An asparagine, set in a loop between a proline and a glycine, lay at the centre of the binding site on this target, a thioredoxin family protein from Flavobacterium. The binder was a helical minibinder of 78 residues.

Target sequence: MKQLKTFFFIVITMSLCSASSISGGNDELVIVKKAKDTNKYIAVYFSGSDWCSICHVFKKEFVEQKEIATILGTDYVYYNADFPQRKKLAKEIAITNDAIAEKLNPNGIFPLLVIADENLNVRKIITKVMGYDKGLLALKASVKK

Starting binder sequence: DALLRRLRDARIDATGPDGGENLEKAVAREKGNPPHIRRVLRRLIRAARRQLRRTDDPDVREFYRNVIRIYRRVLRRL

Here is the predicted structure of the unmutated complex.
Amino acid sequence: MKQLKTFFFIVITMSLCSASSISGGNDELVIVKKAKDTNKYIAVYFSGSDWCSICHVFKKEFVEQKEIATILGTDYVYYNADFPQRKKLAKEIAITNDAIAEKLNPNGIFPLLVIADENLNVRKIITKVMGYDKGLLALKASVKK
Amino acid sequence: DALLRRLRDARIDATGPDGGENLEKAVAREKGNPPHIRRVLRRLIRAARRQLRRTDDPDVREFYRNVIRIYRRVLRRL
């Protein structure tokens, strides 16, 4: 009885510590884990907030429009990957954004809205030049079923 | 590779007056090493071709064909 309780307590403690340490070293992106957990595709908006004037236009005319923002927030795992050139990001955010761009925007194109599956395969690209109606249609059609 | 990062980070402005203008400016700032610049641009073309092969979506394929066309134009001017 006492040894079984002590053994159970040690196993629980070791599992919690091991899970935390192992999770920290596996390099899985938070957006990927969230996409798997919620059964949603990932939508990443690539922006240059302090140099890309047309990114601000795309943000205002598309990403922040009520219907678009609702779809991104409810039907996708949404992330804004920002790449400033003058201000500094926190180190962890900069590393995360670089890792995301390596998979989803390897050519560094801005502005860009990229739809990816949970394996970081690109499924759809939505650009400013598509216009609102085509962009909305593509966003609706790319929702994971 | 620092040159790869600088050329990737030059950002193709898809909505600018020339979609490759930022890349052309970044290449112009890279002095004295055309063979290295060509190798890096070819790596960027290969990255775009990998994305093109990973999708059946015609709009994504057309997007990456245009990206490749921009890189090839810059290569020709070296």

All the structures and binding effects described here were predicted by computation, and none was measured.

At the start, the binder's Leu44, Val67 and Tyr71 gathered around that asparagine, Asn107, while its Ile12 paired backbone to backbone with target Gly108 and Phe110. Helix 4 of the binder lay against the target strand carrying Lys124 and Ile125. Each round edited the working design, the best so far, and was judged against it.

Round 1 made the edit V60M, and predicted affinity came back flat. In helix 4, the binder's Val60 rested against target Lys124 and Ile125, and methionine did the same. The longer hydrophobic side chain found no new partner, and valine stayed.

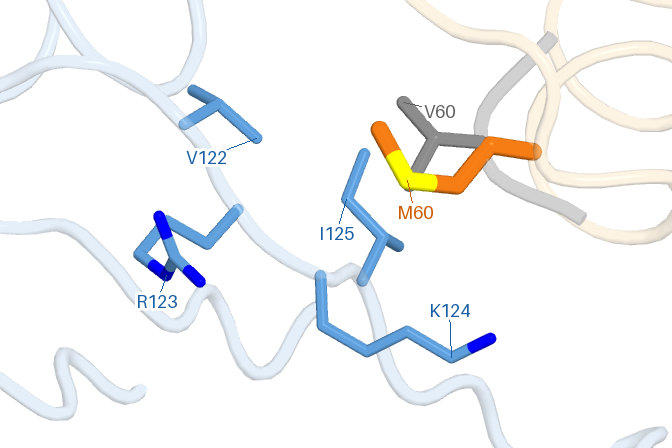
V60M beside target Lys124 and Ile125, with the old side chain in gray, the new one in orange and target residues in blue. Here and below, any dashes link polar atoms that lie close in one sampled model; the text follows the consensus of the predictions, so the two can differ.

With Y64M in place in round 2, the binder's predicted hold loosened. Its Tyr64, also in helix 4, had leaned on target Ile125. The methionine variant could not be placed reliably, so its contacts offered no explanation, and it was set aside.

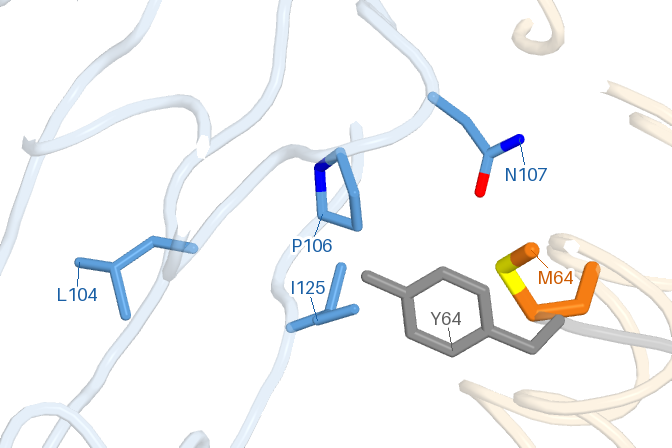
Y64M near target Leu104, Pro106, Asn107 and Ile125.

The consequence of Y64L in round 3 was weaker predicted binding. Again the modelled pose was too uncertain to interpret. Two nonaromatic replacements had now fallen short, suggesting that hydrophobicity alone could not replace the tyrosine beside target Ile125. Tyrosine was retained.

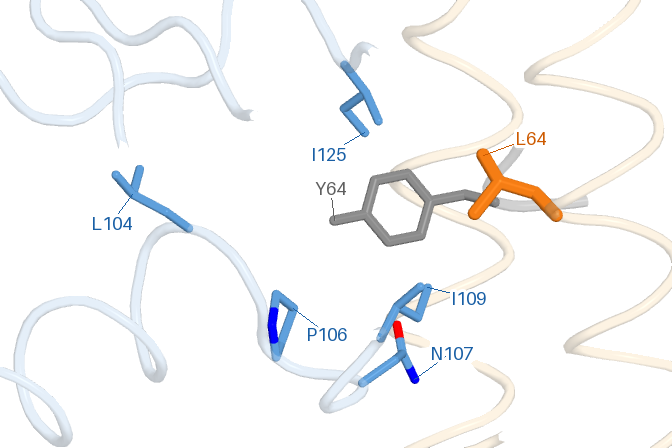
Y64L near target Asn107, Ile109 and Ile125.

Round 4 examined Q51E and found predicted binding level with the working design. From helix 3, the binder's Gln51 had touched target Pro106 and hydrogen-bonded to the backbone of target Lys103. Glutamate, which lacks the amide's donor group, kept only the proline contact. The bond appeared dispensable, but with nothing gained, glutamine remained.

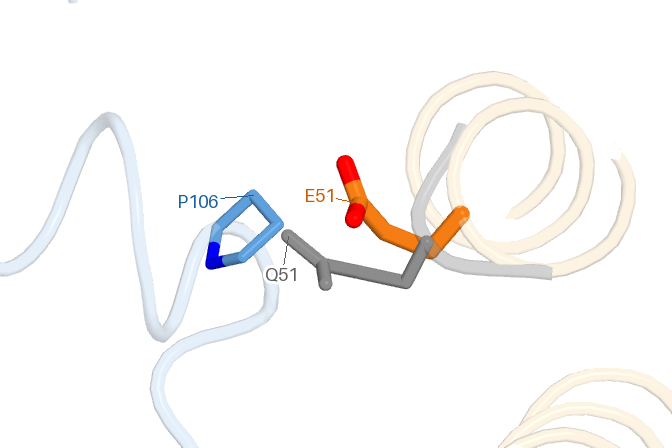
Q51E beside target Pro106, with the old binder laid onto the new pose.

As for R8K in round 5, the binder ended up with better predicted binding. Its Arg8, in helix 1, had lain against target Pro106 and Asn107, whereas lysine hydrogen-bonded to the Pro106 backbone. Both side chains are positive, so the gain probably came from geometry, with the shorter lysine better placed to reach the carbonyl. R8K was carried forward.

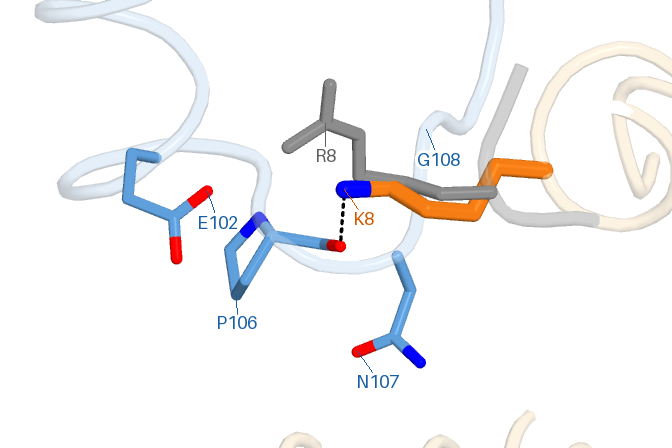
R8K beside target Glu102, Pro106, Asn107 and Gly108.

Round 6 introduced A47T, and predicted affinity went up. The binder's Ala47, in helix 3, had only grazed target Asn107, but threonine settled against both Pro106 and Asn107. A small branched side chain seemed to fill space that alanine left empty. The edit joined R8K in the working design.

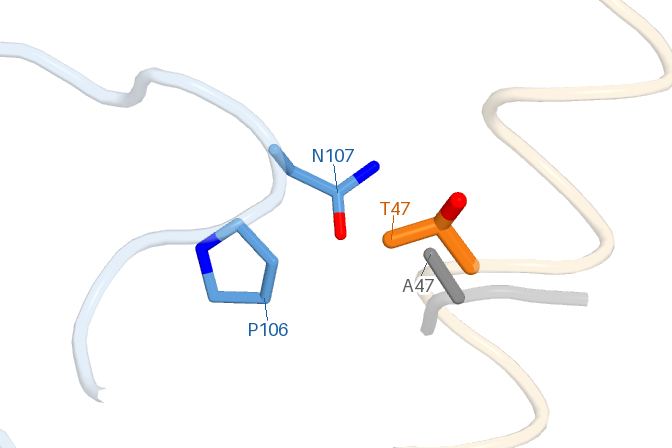
A47T beside target Pro106 and Asn107.

With D59Y and F63S both present in round 7, the modelled hold loosened sharply. In helix 4, Asp59 gave up its salt bridge to target Lys124, and the new tyrosine lay against target Val129, Met130 and Lys134. The binder's Phe63 had covered target Ile109, Leu112, Ile125 and Thr127, of which serine merely brushed the last. The binder shifted, its Lys8 lost the bond to target Pro106, and its Asp9 approached the like-charged target Asp98. Either the broken salt bridge or the uncovered hydrophobic patch could have been responsible, and neither edit was kept.

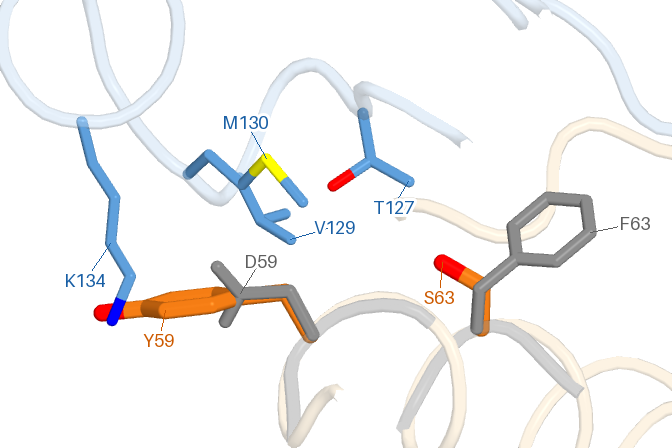
D59Y and F63S near target Thr127, Val129, Met130 and Lys134, with the old binder laid onto the new pose.

Round 8 tried Y64L on the updated working design, and the consequence was much weaker predicted binding. Where tyrosine had met target Ile125, leucine made no lasting contact. Added contacts between the binder's Tyr71 and target Asn107 did not compensate. Position 64 apparently needed the reach or flat face of its ring, so tyrosine stayed.

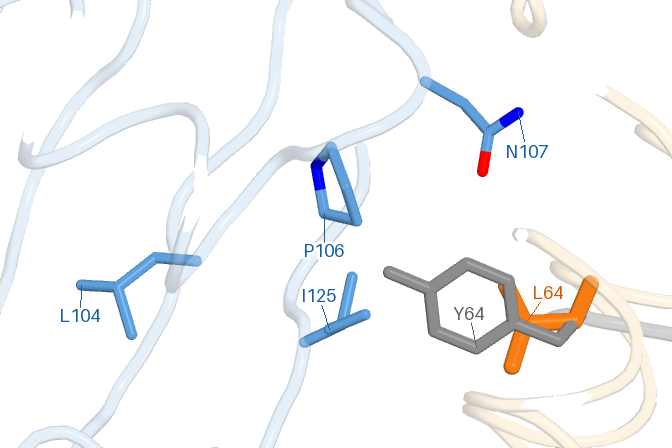
Y64L near target Leu104, Pro106, Asn107 and Ile125.

Round 9 examined F63W, and the result was a large predicted loss. Tryptophan still reached target Ile109, Leu112 and Thr127 but no longer Ile125. The binder moved, and its Val60 came away from target Val122. The larger ring was probably too bulky to sit on this patch without displacing helix 4, and the edit was dropped.

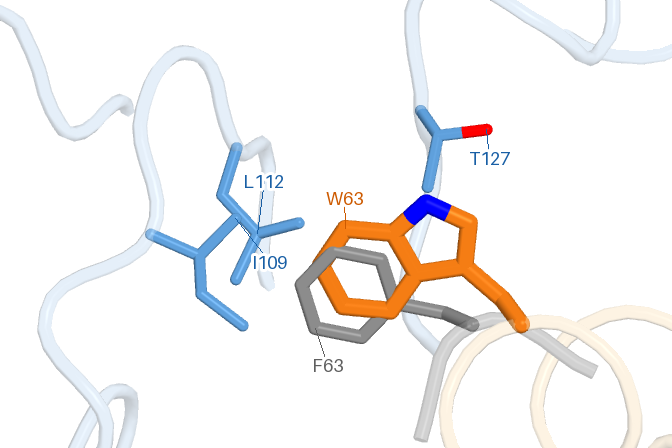
F63W beside target Ile109, Leu112 and Thr127, with the old binder laid onto the new pose.

As for D9P in round 10, the binder was predicted to bind about as well as before. Its Asp9, in helix 1, had skimmed target Trp51 and Gln85, and proline sat against Trp51. Proline often pairs well with aromatic rings but can strain a helix, so the effects may have cancelled. Aspartate remained.

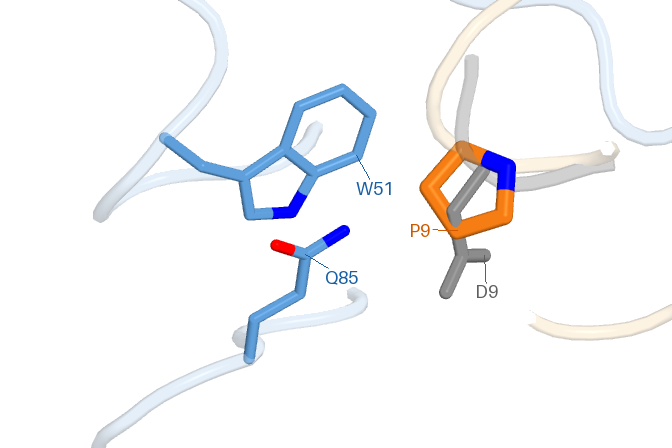
D9P beside target Trp51 and Gln85, with the old binder laid onto the new pose.

Round 11 combined R11S and F63V, and predicted affinity rose. In the loop after helix 1, the binder's Arg11 had been resting on target Phe110, while serine fitted against both Trp51 and Phe110. In helix 4, Val63 only lightly touched target Ile109, Ile125 and Thr127. Elsewhere, the binder's Arg5 regained a salt bridge with target Asp98, its Asp9 backbone bonded to target Gln85, and its Tyr64 moved from target Ile125 to Asn107.

Two smaller side chains may have let the binder seat better, with valine preserving some hydrophobic character at position 63. Neither edit was tested alone, so the credit belonged to the pair, and both were carried forward.

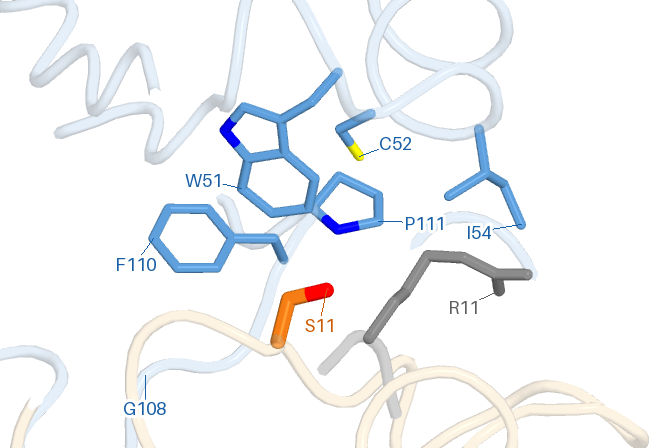
R11S near target Trp51, Gly108 and Phe110.

Once R5V and D9L were present in round 12, the predicted hold slackened. In helix 1, Val5 could not make the salt bridge to target Asp98 and found no other stable contact. Leu9 lost the backbone bond to target Gln85, only grazing it and Phe83, and the binder shifted. Polar contacts seemed to have been traded for little packing, though the two effects could not be separated. Both edits were discarded.

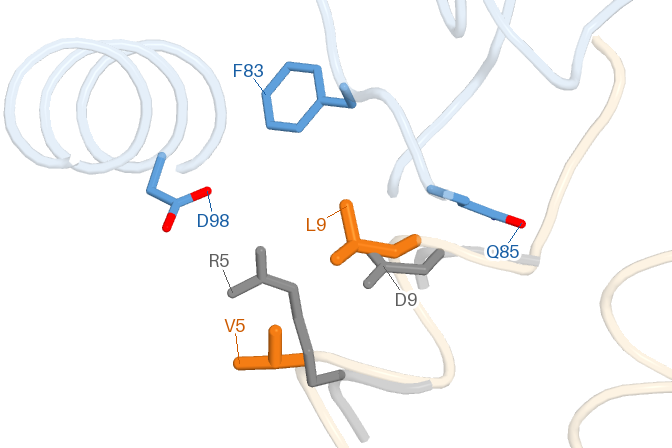
R5V and D9L near target Phe83, Gln85 and Asp98.

The consequence of A48V in round 13 was a steep fall in predicted binding. The binder's Ala48, in helix 3, had scarcely reached target Asn107, and valine pressed against it. However, the binder's Tyr64 and Val67 both lost that asparagine, and Tyr64 also left target Ile109 for Ile125. The added bulk probably crowded out better contacts, so alanine stayed.

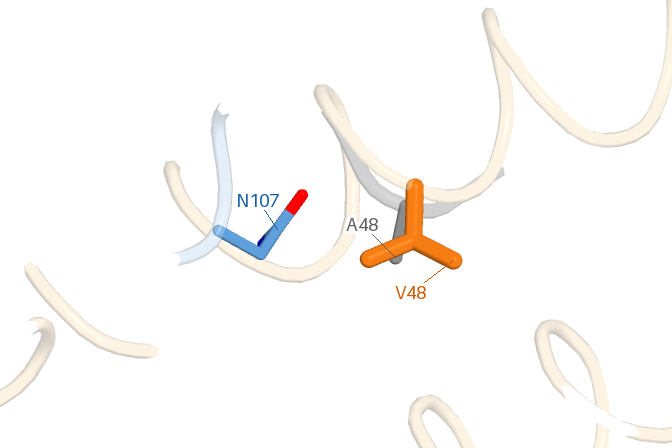
A48V beside target Asn107.

Round 14 examined Y71T and found a predicted loss against the working design. From helix 4, Tyr71 had hydrogen-bonded to both the backbone and the side chain of target Asn107. Threonine also carries a hydroxyl but was apparently too short to reach. The binder's Ala48 gained a backbone bond to Asn107, while its Ile12 lost one to target Phe110. The edit was not kept.

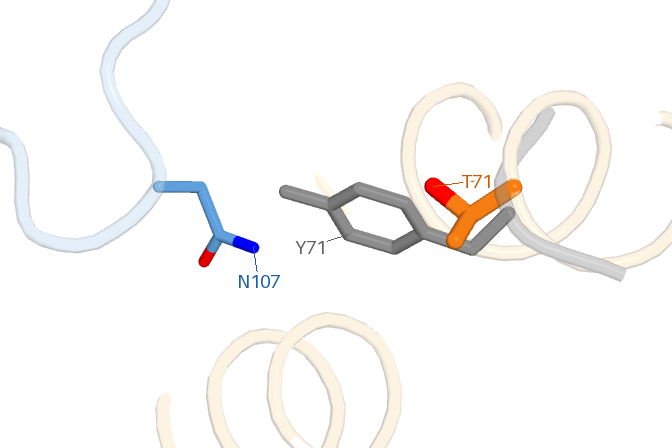
Y71T beside target Asn107.

As for D13N in round 15, predicted binding ended up much as before. The binder's loop residue Asp13 had only fringe contact with target Ile54 and Phe110, and asparagine added an equally faint touch on Pro111. Charge seemed to matter little at this edge, and the working design stood.

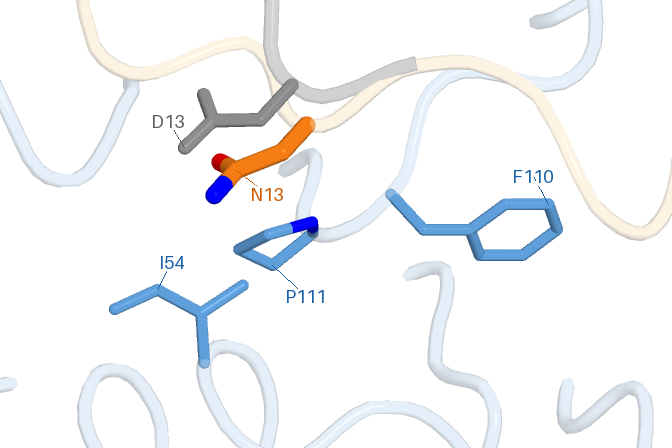
D13N near target Ile54, Phe110 and Pro111.

Round 16 paired R5N with D9I, and predicted affinity stayed level. The binder's Asn5 let go of target Asp98, while its Ile9 nestled against target Trp51 and Gln85 in place of the backbone bond. Its Ser11 lost target Trp51 and Phe110, and at target Asn107 its Val67 withdrew as its Ala48 gained a backbone bond. Isoleucine's packing may have offset the losses in a way leucine had not, and the salt bridge was evidently not essential. Neither edit was adopted.

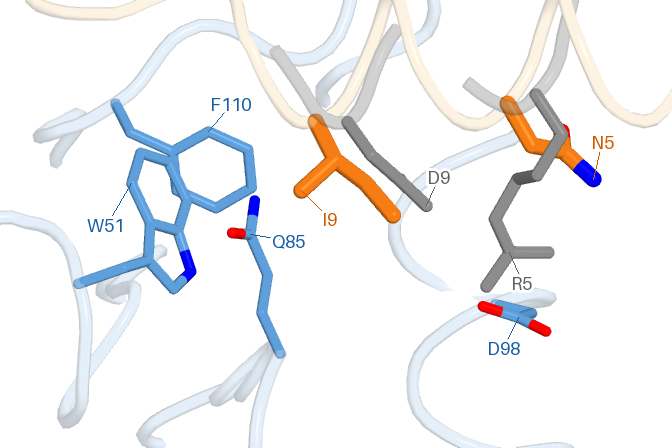
R5N and D9I near target Trp51, Gln85, Asp98 and Phe110.

With T15V in place in round 17, the predicted hold was about the same. The binder's loop residue Thr15 lay against target Thr127 and Val129, as did the similarly shaped valine. New hydrogen bonds from its Ser11 and Ala48 to target Phe110 and Asn107, respectively, brought no clear benefit. Shape probably mattered more here than the hydroxyl, and threonine stayed.

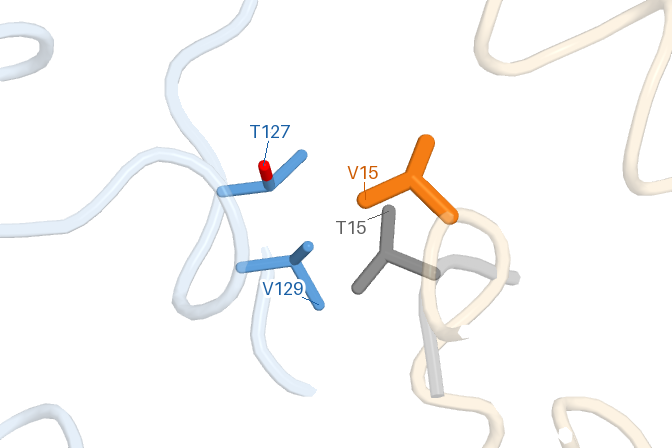
T15V beside target Thr127 and Val129.

The best design overall was the one from round 11, carrying R8K, R11S, A47T and F63V. It was predicted to bind far better than the start, and its interface was modelled with confidence.

Final binder sequence: DALLRRLKDASIDATGPDGGENLEKAVAREKGNPPHIRRVLRRLIRTARRQLRRTDDPDVREVYRNVIRIYRRVLRRL

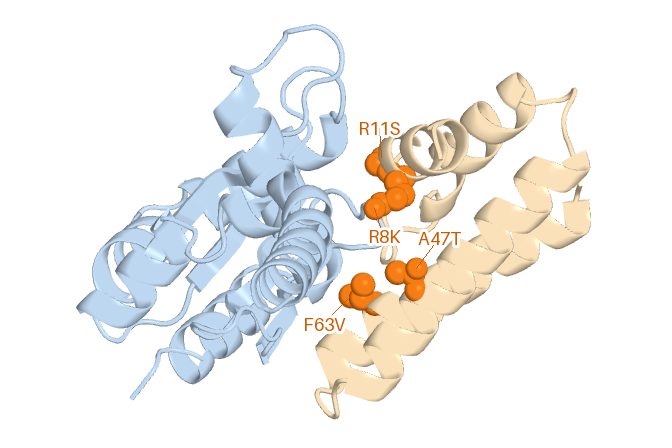
The whole final complex, with the target in pale blue, the binder in pale orange and the side chains changed by R8K, R11S, A47T and F63V as orange spheres.

Above all, the predictions favored a binder that closely surrounded target Pro106 and Asn107. That meant a lysine at binder position 8 to bond with the loop's backbone, a threonine at 47 to fill the adjoining space, and a residue as small as alanine at 48. It also meant tyrosines at 64 for packing and at 71 for hydrogen bonds. On either side, the binder's Ile12 backbone paired with target Gly108 and Phe110, its Asp57 and Asp59 met target Lys124, and a hydrophobic residue at 60 covered the target strand.

A serine at binder position 11 and a valine at 63 were favored as a pair, while positions 13, 15, 51 and 60 tolerated conservative edits. The predictions argued against extra bulk at 48, tryptophan at 63, the nonaromatic replacements tried at 64 and 71, and the pairings of D59Y with F63S and R5V with D9L. Around this target loop, they favored added packing where it left the neighbouring contacts intact.